Designing a minibinder against a YkgJ family cysteine cluster protein

The site on this YkgJ family cysteine cluster protein from Archaeoglobi mixes exposed leucines and phenylalanines with acidic and basic side chains. A binder has to cover the nonpolar surface while leaving nearby charges and backbone groups either paired or in water. We start from a 67-residue helical minibinder with an N-terminal loop.

Target: MTDFYEVCSRCGGKCCIDAKPPITERRLRILLDSGISLELFDFEEYTHPKMKENGYCVFFDEKEKKCLIHSIKPETCVAGPFTFDLREGKIDIYLKKESICPIVTLLRQNEGIYRKQYERAVEAIKTLVKELDERALRRILEIDEPETEKVGEFPLS

Starting binder: NPFGENLRPRSRTAMIRAMLILERLATTEELRRQFKEVRRLFEAGEISLAEAMRRLNAIIAEQRRAQ

Backbone model:
Amino acid sequence: MTDFYEVCSRCGGKCCIDAKPPITERRLRILLDSGISLELFDFEEYTHPKMKENGYCVFFDEKEKKCLIHSIKPETCVAGPFTFDLREGKIDIYLKKESICPIVTLLRQNEGIYRKQYERAVEAIKTLVKELDERALRRILEIDEPETEKVGEFPLS
Amino acid sequence: NPFGENLRPRSRTAMIRAMLILERLATTEELRRQFKEVRRLFEAGEISLAEAMRRLNAIIAEQRRAQ
Repeated sequence: MTDFYEVCSRCGGKCCIDAKPPITERRLRILLDSGISLELFDFEEYTHPKMKENGYCVFFDEKEKKCLIHSIKPETCVAGPFTFDLREGKIDIYLKKESICPIVTLLRQNEGIYRKQYERAVEAIKTLVKELDERALRRILEIDEPETEKVGEFPLS
Repeated sequence: NPFGENLRPRSRTAMIRAMLILERLATTEELRRQFKEVRRLFEAGEISLAEAMRRLNAIIAEQRRAQ
């Protein structure tokens, strides 16, 4: 299984700046059960990790350029560099441009790695859409992702 | 504390939302009642936001140990 943990050091955690990945109630329980303090989460519009004053996610280690919760990270972080949008009865899958995520370069170089990450992303997105409350889902779907291209879709069922 | 320095204070509305989530996640009826009591006291103004946070973290820690 390909683990992108080491690749993120090359980009300096661009996906962890100004990021508000939604945290489902099940994911929150996993994170709290691991010993993470309630203080590190924000609950304003939906549950997400707090942001440091410099804009980085509280869980991003700026010295090591790595996510401190990589093994139990939220579903949208698992799906990266793939993102999604909802249409009536369907989920559209997008891939970030290579210029903004170095994982995309790796995915384009190896069809097997691409396929595995795409399948992982689809599974994470299905889980997220099934589990995330409607208010949170509406809010995250309002976020524009203009530097992406559509690469797939599947029925919402 | 590698996570805690200079974090934004939590608003009253966000705290109540967190409490309701924790009540739904409680693993036993006893723990759920403990979460609900913290919310009752906080909504009534009988404990501060800081005291509510302390009590919630204690209940979370108890829940973690029981698993």

Every structure and every change in binding here is computed, not measured. Each variant is built on, and compared with, the best design so far, which I call the template.

1. Our calculations indicate that R10Y/R24V/L25D/I60L strongly disfavors complex formation. No reliable pose emerges, so we can only reason from the template. There, binder R10 hydrogen-bonds to the backbone of target L38, E39 and F41, and binder R24 pairs with target E25. Valine cannot make that salt bridge, and the new aspartate would sit against the same glutamate, a likely repulsion.

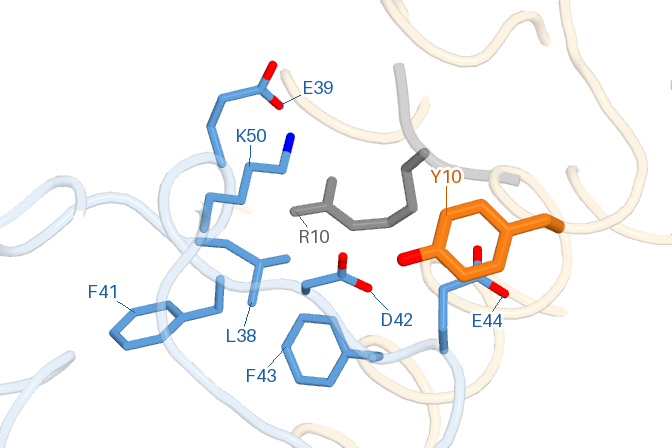
R10Y laid onto the template's pose near target L38, E39, F41 and F43, with the old side chain gray, the new one orange and target residues blue. Only one of the repeated predictions is pictured each time, with dashes for its possible hydrogen bonds; the text counts only contacts that most of the models share.

2. For A14S/M53L/R64I/Q67N, predicted affinity declines from the template's. Binder S14 gains a hydrogen bond to the backbone of target F43, but position 53 shifts from target L38 to E39. At the binder's C-terminus, I64 cannot bond to the target L32 backbone, and the shorter N67 hardly reaches target R29 and D33. These losses probably outweigh the gain.

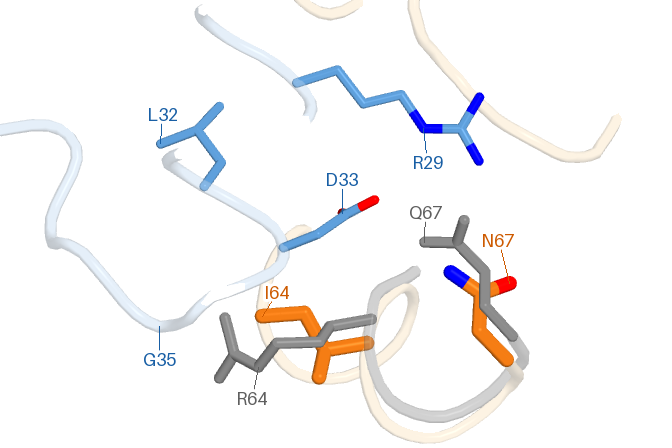
R64I/Q67N beside target R29, L32, D33 and G35.

3. With F3L/I21R/I60V/Q67N, affinity will probably fall sharply. The complex cannot be modelled with confidence. In the template, binder F3 rests on target L40, F59 and L68, I21 on target E25 and F43, and I60 on target L32 and L38. Shrinking nonpolar anchors while putting a charge against a phenylalanine could well undo that packing.

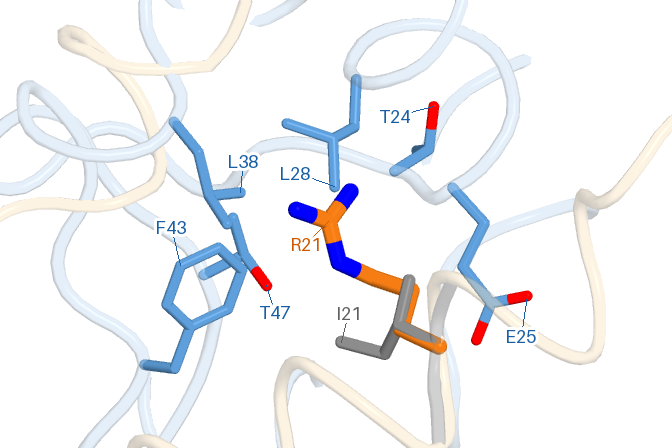
I21R laid onto the template's pose near target E25, L28, L38 and F43.

4. The calculations indicate that A14G/N57Q favors complex formation. In binder helix 3, N57 only grazes target S37 and L38; glutamine, a methylene longer, hydrogen-bonds to S37 and the L38 backbone and lies against L38. Glycine in helix 1 gives up most of alanine's contact with target F43 and E44. The glutamine is the likelier contributor, though it is not tested alone. This variant becomes the template.

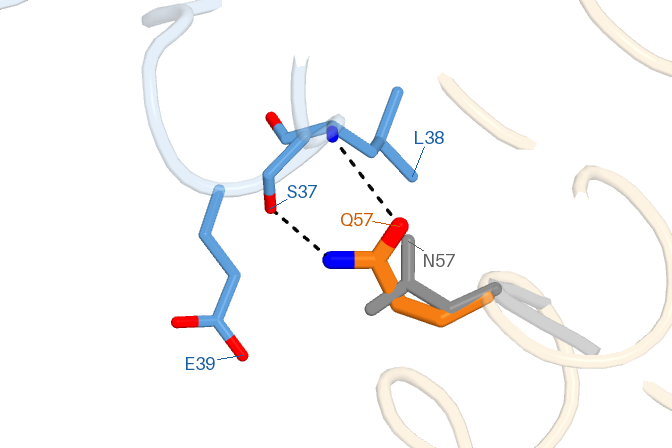
N57Q beside target S37, L38 and E39.

5. L20R/Q63E brings a decline in predicted affinity. Binder E63 forms a salt bridge with target R29, where glutamine had no lasting contact, and position 20 stays off the target before and after. The contacts do not explain the loss; replacing a leucine might disturb the binder's own helical packing.

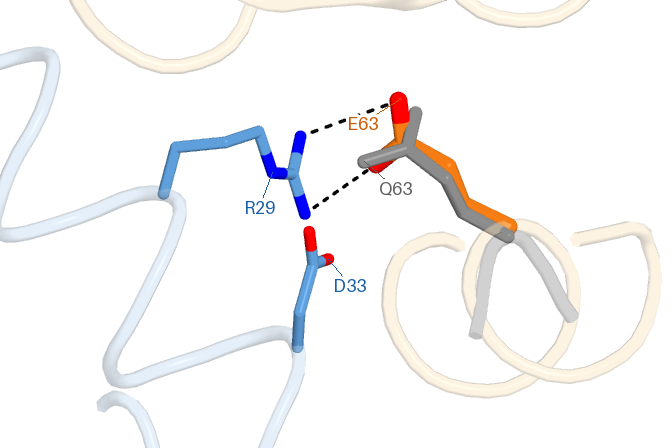
Q63E beside target R29 and D33.

6. Given E5Y/T27E/Q57L/I60Q, affinity will probably decrease. Binder Y5 picks up target K52 and E27 pairs with target R29. However, L57 cannot make glutamine's hydrogen bonds, Q60 keeps target L32 but loses L38, and binder R64 lets go of the L32 backbone. Helix 3 seems to need its polar and nonpolar groups where they were.

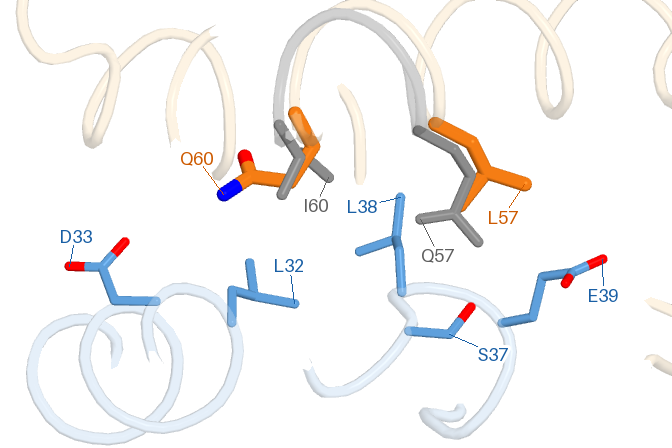
Q57L/I60Q beside target L32, S37, L38 and E39.

7. By our calculations, P2Q/N6L/A18F/R64L strongly disfavors the complex. There is no trustworthy pose. Binder positions 2 and 6 have no lasting target contact in the template, which points suspicion elsewhere: phenylalanine may crowd the spot where binder A18 meets target F43, and leucine cannot reproduce R64's bond to the target L32 backbone.

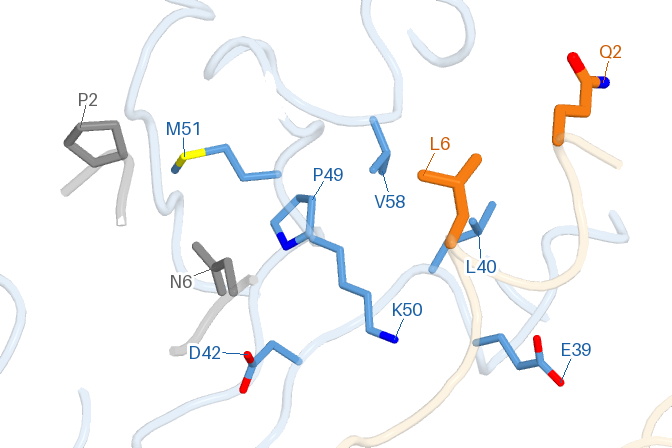
N6L/P2Q laid onto the template's pose near target E39, L40, K50 and M51.

8. For P2R/N6D, predicted affinity is about level with the template's. Neither position in the binder's N-terminal loop engages the target steadily, before or after, so the new charges presumably remain in water. The template stays.

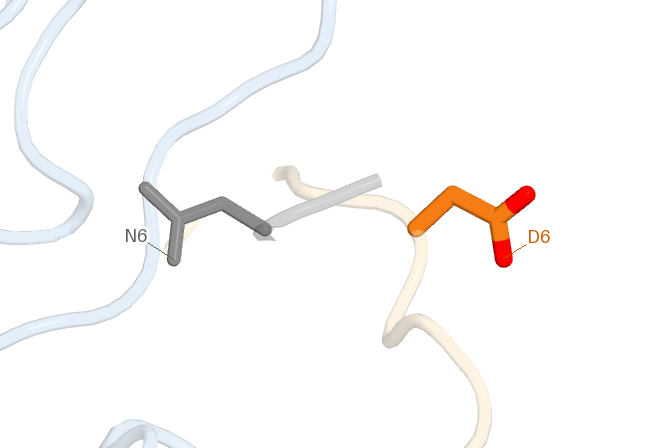
N6D, with the old binder laid onto the new pose and no target residue close enough to draw.

9. With G4P/Q63E, affinity is expected to drop steeply. Binder P4 finds no steady partner, and E63 only brushes target R29. Elsewhere, binder R10 loses the target F41 backbone, L22 loses target L38 and I60 loses target L32. The whole interface seems to loosen, though the local contacts do not say why.

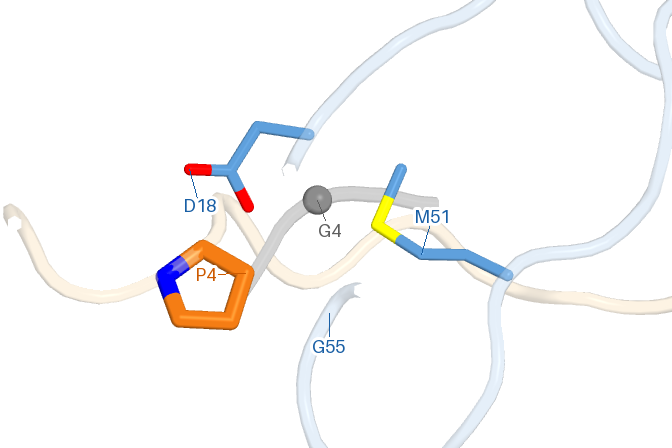
G4P, with the old binder laid onto the new pose, near target D18, M51 and G55.

10. Our calculations find P2G/R10F/R17Y/R64L roughly neutral toward complex formation. Binder F10 lies against target L38, E39, F43 and K50, and Y17 against target F43, E44 and R135. Both replace arginines that sat near positive target charges. That relief may offset the hydrogen bonds to the target backbone lost at binder positions 10, 17, 57 and 64. We keep the template.

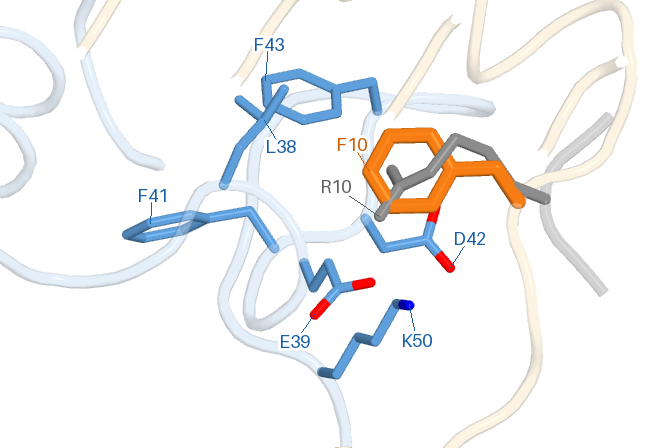
R10F beside target L38, E39, F43 and K50.

11. R10Q/Q63E improves on the template in predicted affinity. Binder Q10 preserves arginine's bond to the target F41 backbone and its contact with F43, without holding a positive charge near target K50. Binder E63 again pairs with target R29. Since Q63E also appeared in two poorer variants, relief of repulsion is the more tempting explanation, but neither mutation is isolated. Both enter the template.

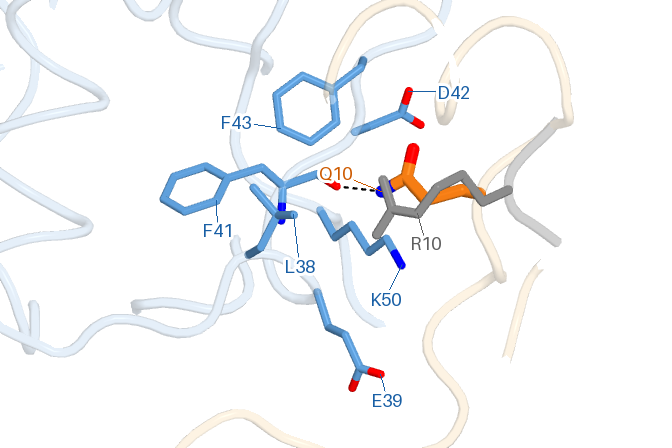
R10Q beside target F41, F43 and K50.

12. With R8P/K36V, affinity will probably stay put. Binder position 8 hydrogen-bonds to target K50 through its backbone, and proline keeps that bond, so the arginine side chain looks dispensable. Position 36, in binder helix 2, stays clear of the target. Neither mutation is kept here.

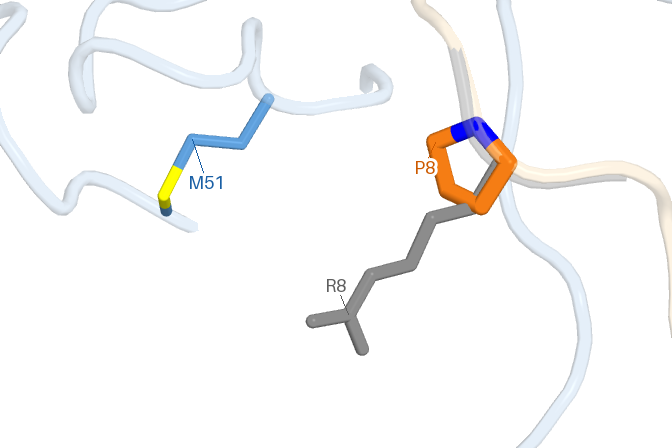
R8P beside target M51.

13. The calculations indicate that G4P/R8P/L31F/A61D favors complex formation. Binder P4 now rests on target K52, P8 keeps the backbone bond to target K50, and binder P2 and L25 gain target L68 and L28, respectively. F31 and D61 make no steady target contact. The prolines may stiffen the loop in a useful shape, but G4P fared badly in variant 9 and R8P changed little in variant 12, so context evidently matters. All four are carried forward.

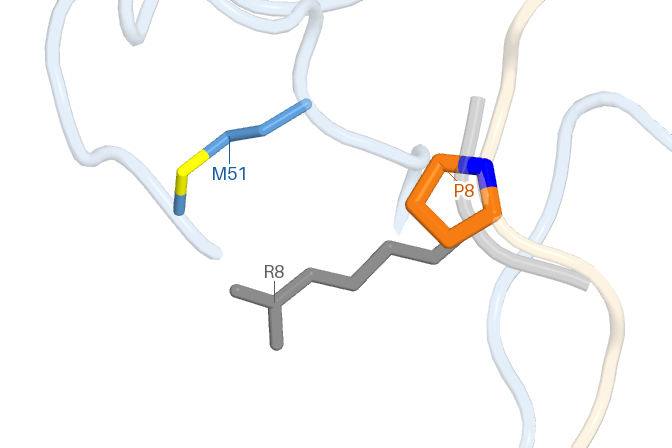
R8P beside target M51.

14. For L56V/E63L, predicted affinity shows no real departure from the template's. The shorter V56 scarcely reaches target L38, L63 gives up the salt bridge with target R29, and binder L25 loses target L28 and its backbone bond to R29. These contacts apparently contribute little here. The template is unchanged.

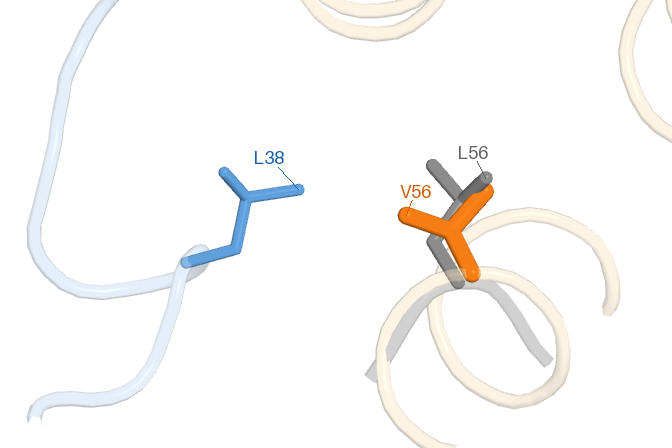
L56V beside target L38.

15. Given P4Y/R17G/A18F/E63H, affinity will probably decrease a great deal. Binder F18 reaches target L28, L32, L38 and F43, but G17 abandons target F43 and E44, H63 loses target R29, and Y4 moves from target K52 to L40. Binder I21 also comes off target F43, and F3 off target F59. The new ring may wedge the surfaces apart, while glycine may weaken helix 1.

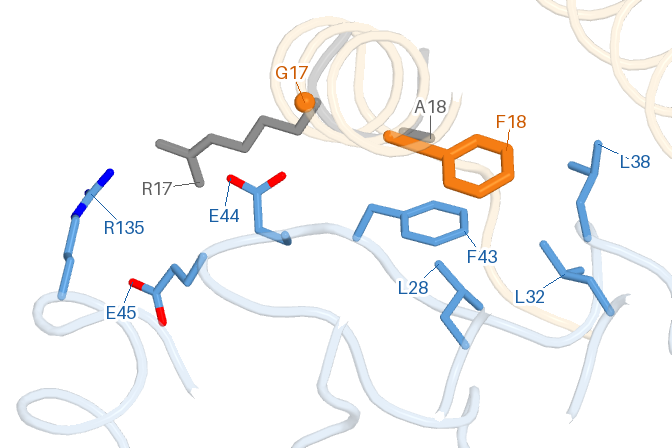
A18F/R17G beside target L28, L32, L38, F43 and E44.

16. Our calculations indicate that G14H/A18V disfavors the complex. Both side chains add contact: binder H14 lies on target F43 and E44, and V18 reaches target L38 as well as F43. Yet binder S11 loses its hydrogen bond to target E44. I infer that this face of helix 1 sits too close to take extra bulk comfortably.

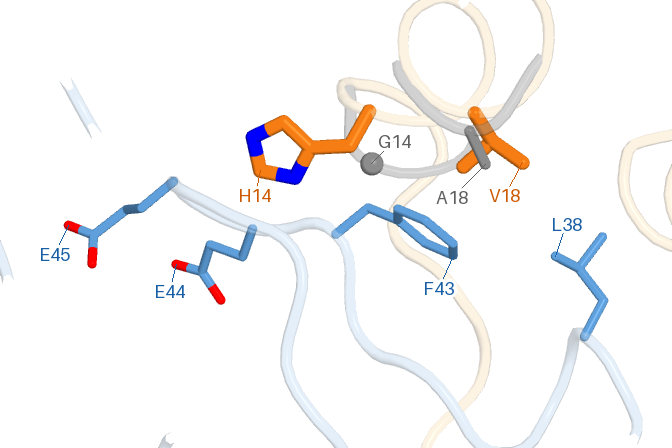
G14H/A18V beside target L38, F43 and E44.

17. P4D/L22K brings a large decline in predicted affinity. No dependable pose is found. In the template, binder L22 lies against target L38, where a lysine would probably pay to shed its water. Aspartate could in principle pair with target K52, but it removes proline's restraint on the binder loop.

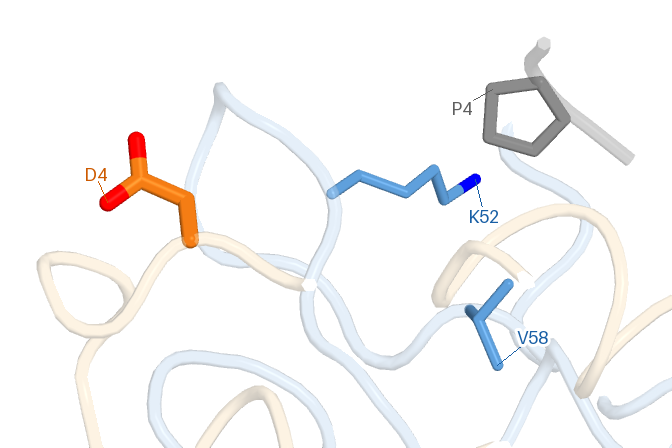
P4D laid onto the template's pose near target K52 and V58.

18. With L25Y/M53W, affinity is expected to fall sharply. Binder Y25 hydrogen-bonds to target E25 but loses leucine's packing on target L28 and R29. Binder W53 adds target F43 to methionine's contacts with L38 and E39. The contacts alone do not account for so large a loss; the rigid rings may fit less well than flexible aliphatic chains.

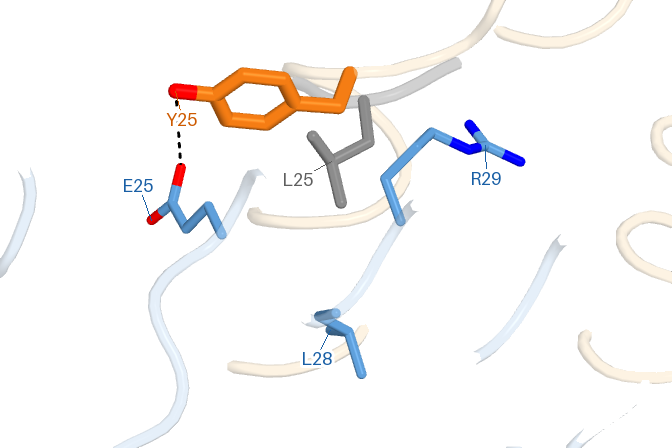
L25Y beside target E25, L28 and R29.

19. By our calculations, G14L/I21K/R24A/E63H strongly disfavors complex formation. The pose is again too uncertain to read. Judging from the template, binder L14 adds bulk beside target F43 and E44, K21 brings a charge to F43, and A24 and H63 forfeit the salt bridges with target E25 and R29, respectively.

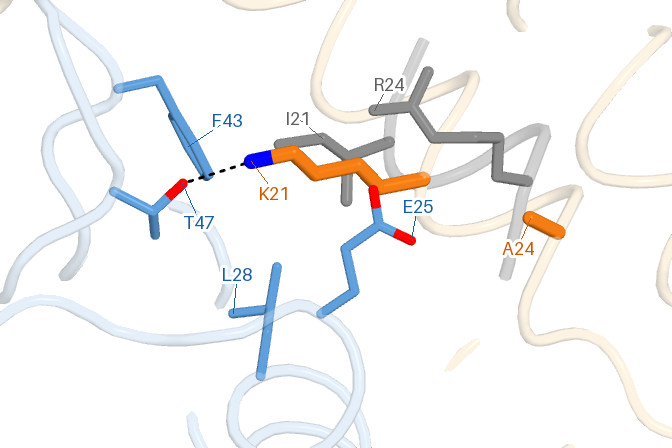
I21K/R24A laid onto the template's pose near target E25, L28 and F43.

The best design overall is variant 13, which carries G4P/R8P/R10Q/A14G/L31F/N57Q/A61D/Q63E. It is predicted to bind far better than the starting binder, with a confidently modelled interface.

Final binder: NPFPENLPPQSRTGMIRAMLILERLATTEEFRRQFKEVRRLFEAGEISLAEAMRRLQAIIDEERRAQ

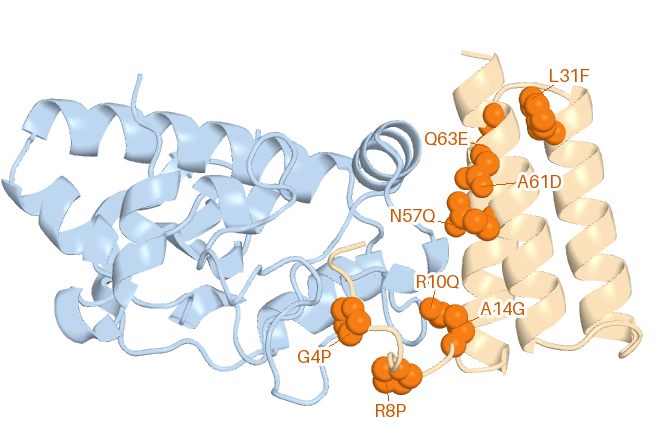
The final complex, with the target pale blue, the binder pale orange and side chains that differ from the start as orange spheres.

What does this target want? The mutations came in groups, so the assignments are inferences. The predictions favor nonpolar cover for target L32, L38 and F43, supplied by binder I21, L22, M53 and I60, with small residues at binder positions 14 and 18. In the binder loop, they favor retaining F3 against target L40, F59 and L68, and accommodate prolines at 4 and 8 in the final context.

Around that packing, they favor neutral hydrogen-bond donors that reach the target backbone: binder Q10 for target F41, and Q57 for target L38 and neighboring S37. Binder R24 opposite target E25 seems worth keeping, whereas the salt bridge from binder E63 to target R29 appears optional. The predictions argue against charges at binder positions 21 and 22, bulk at 14 and 18, and large aromatics at 25 and 53 together, even where a bigger side chain touches more of the target.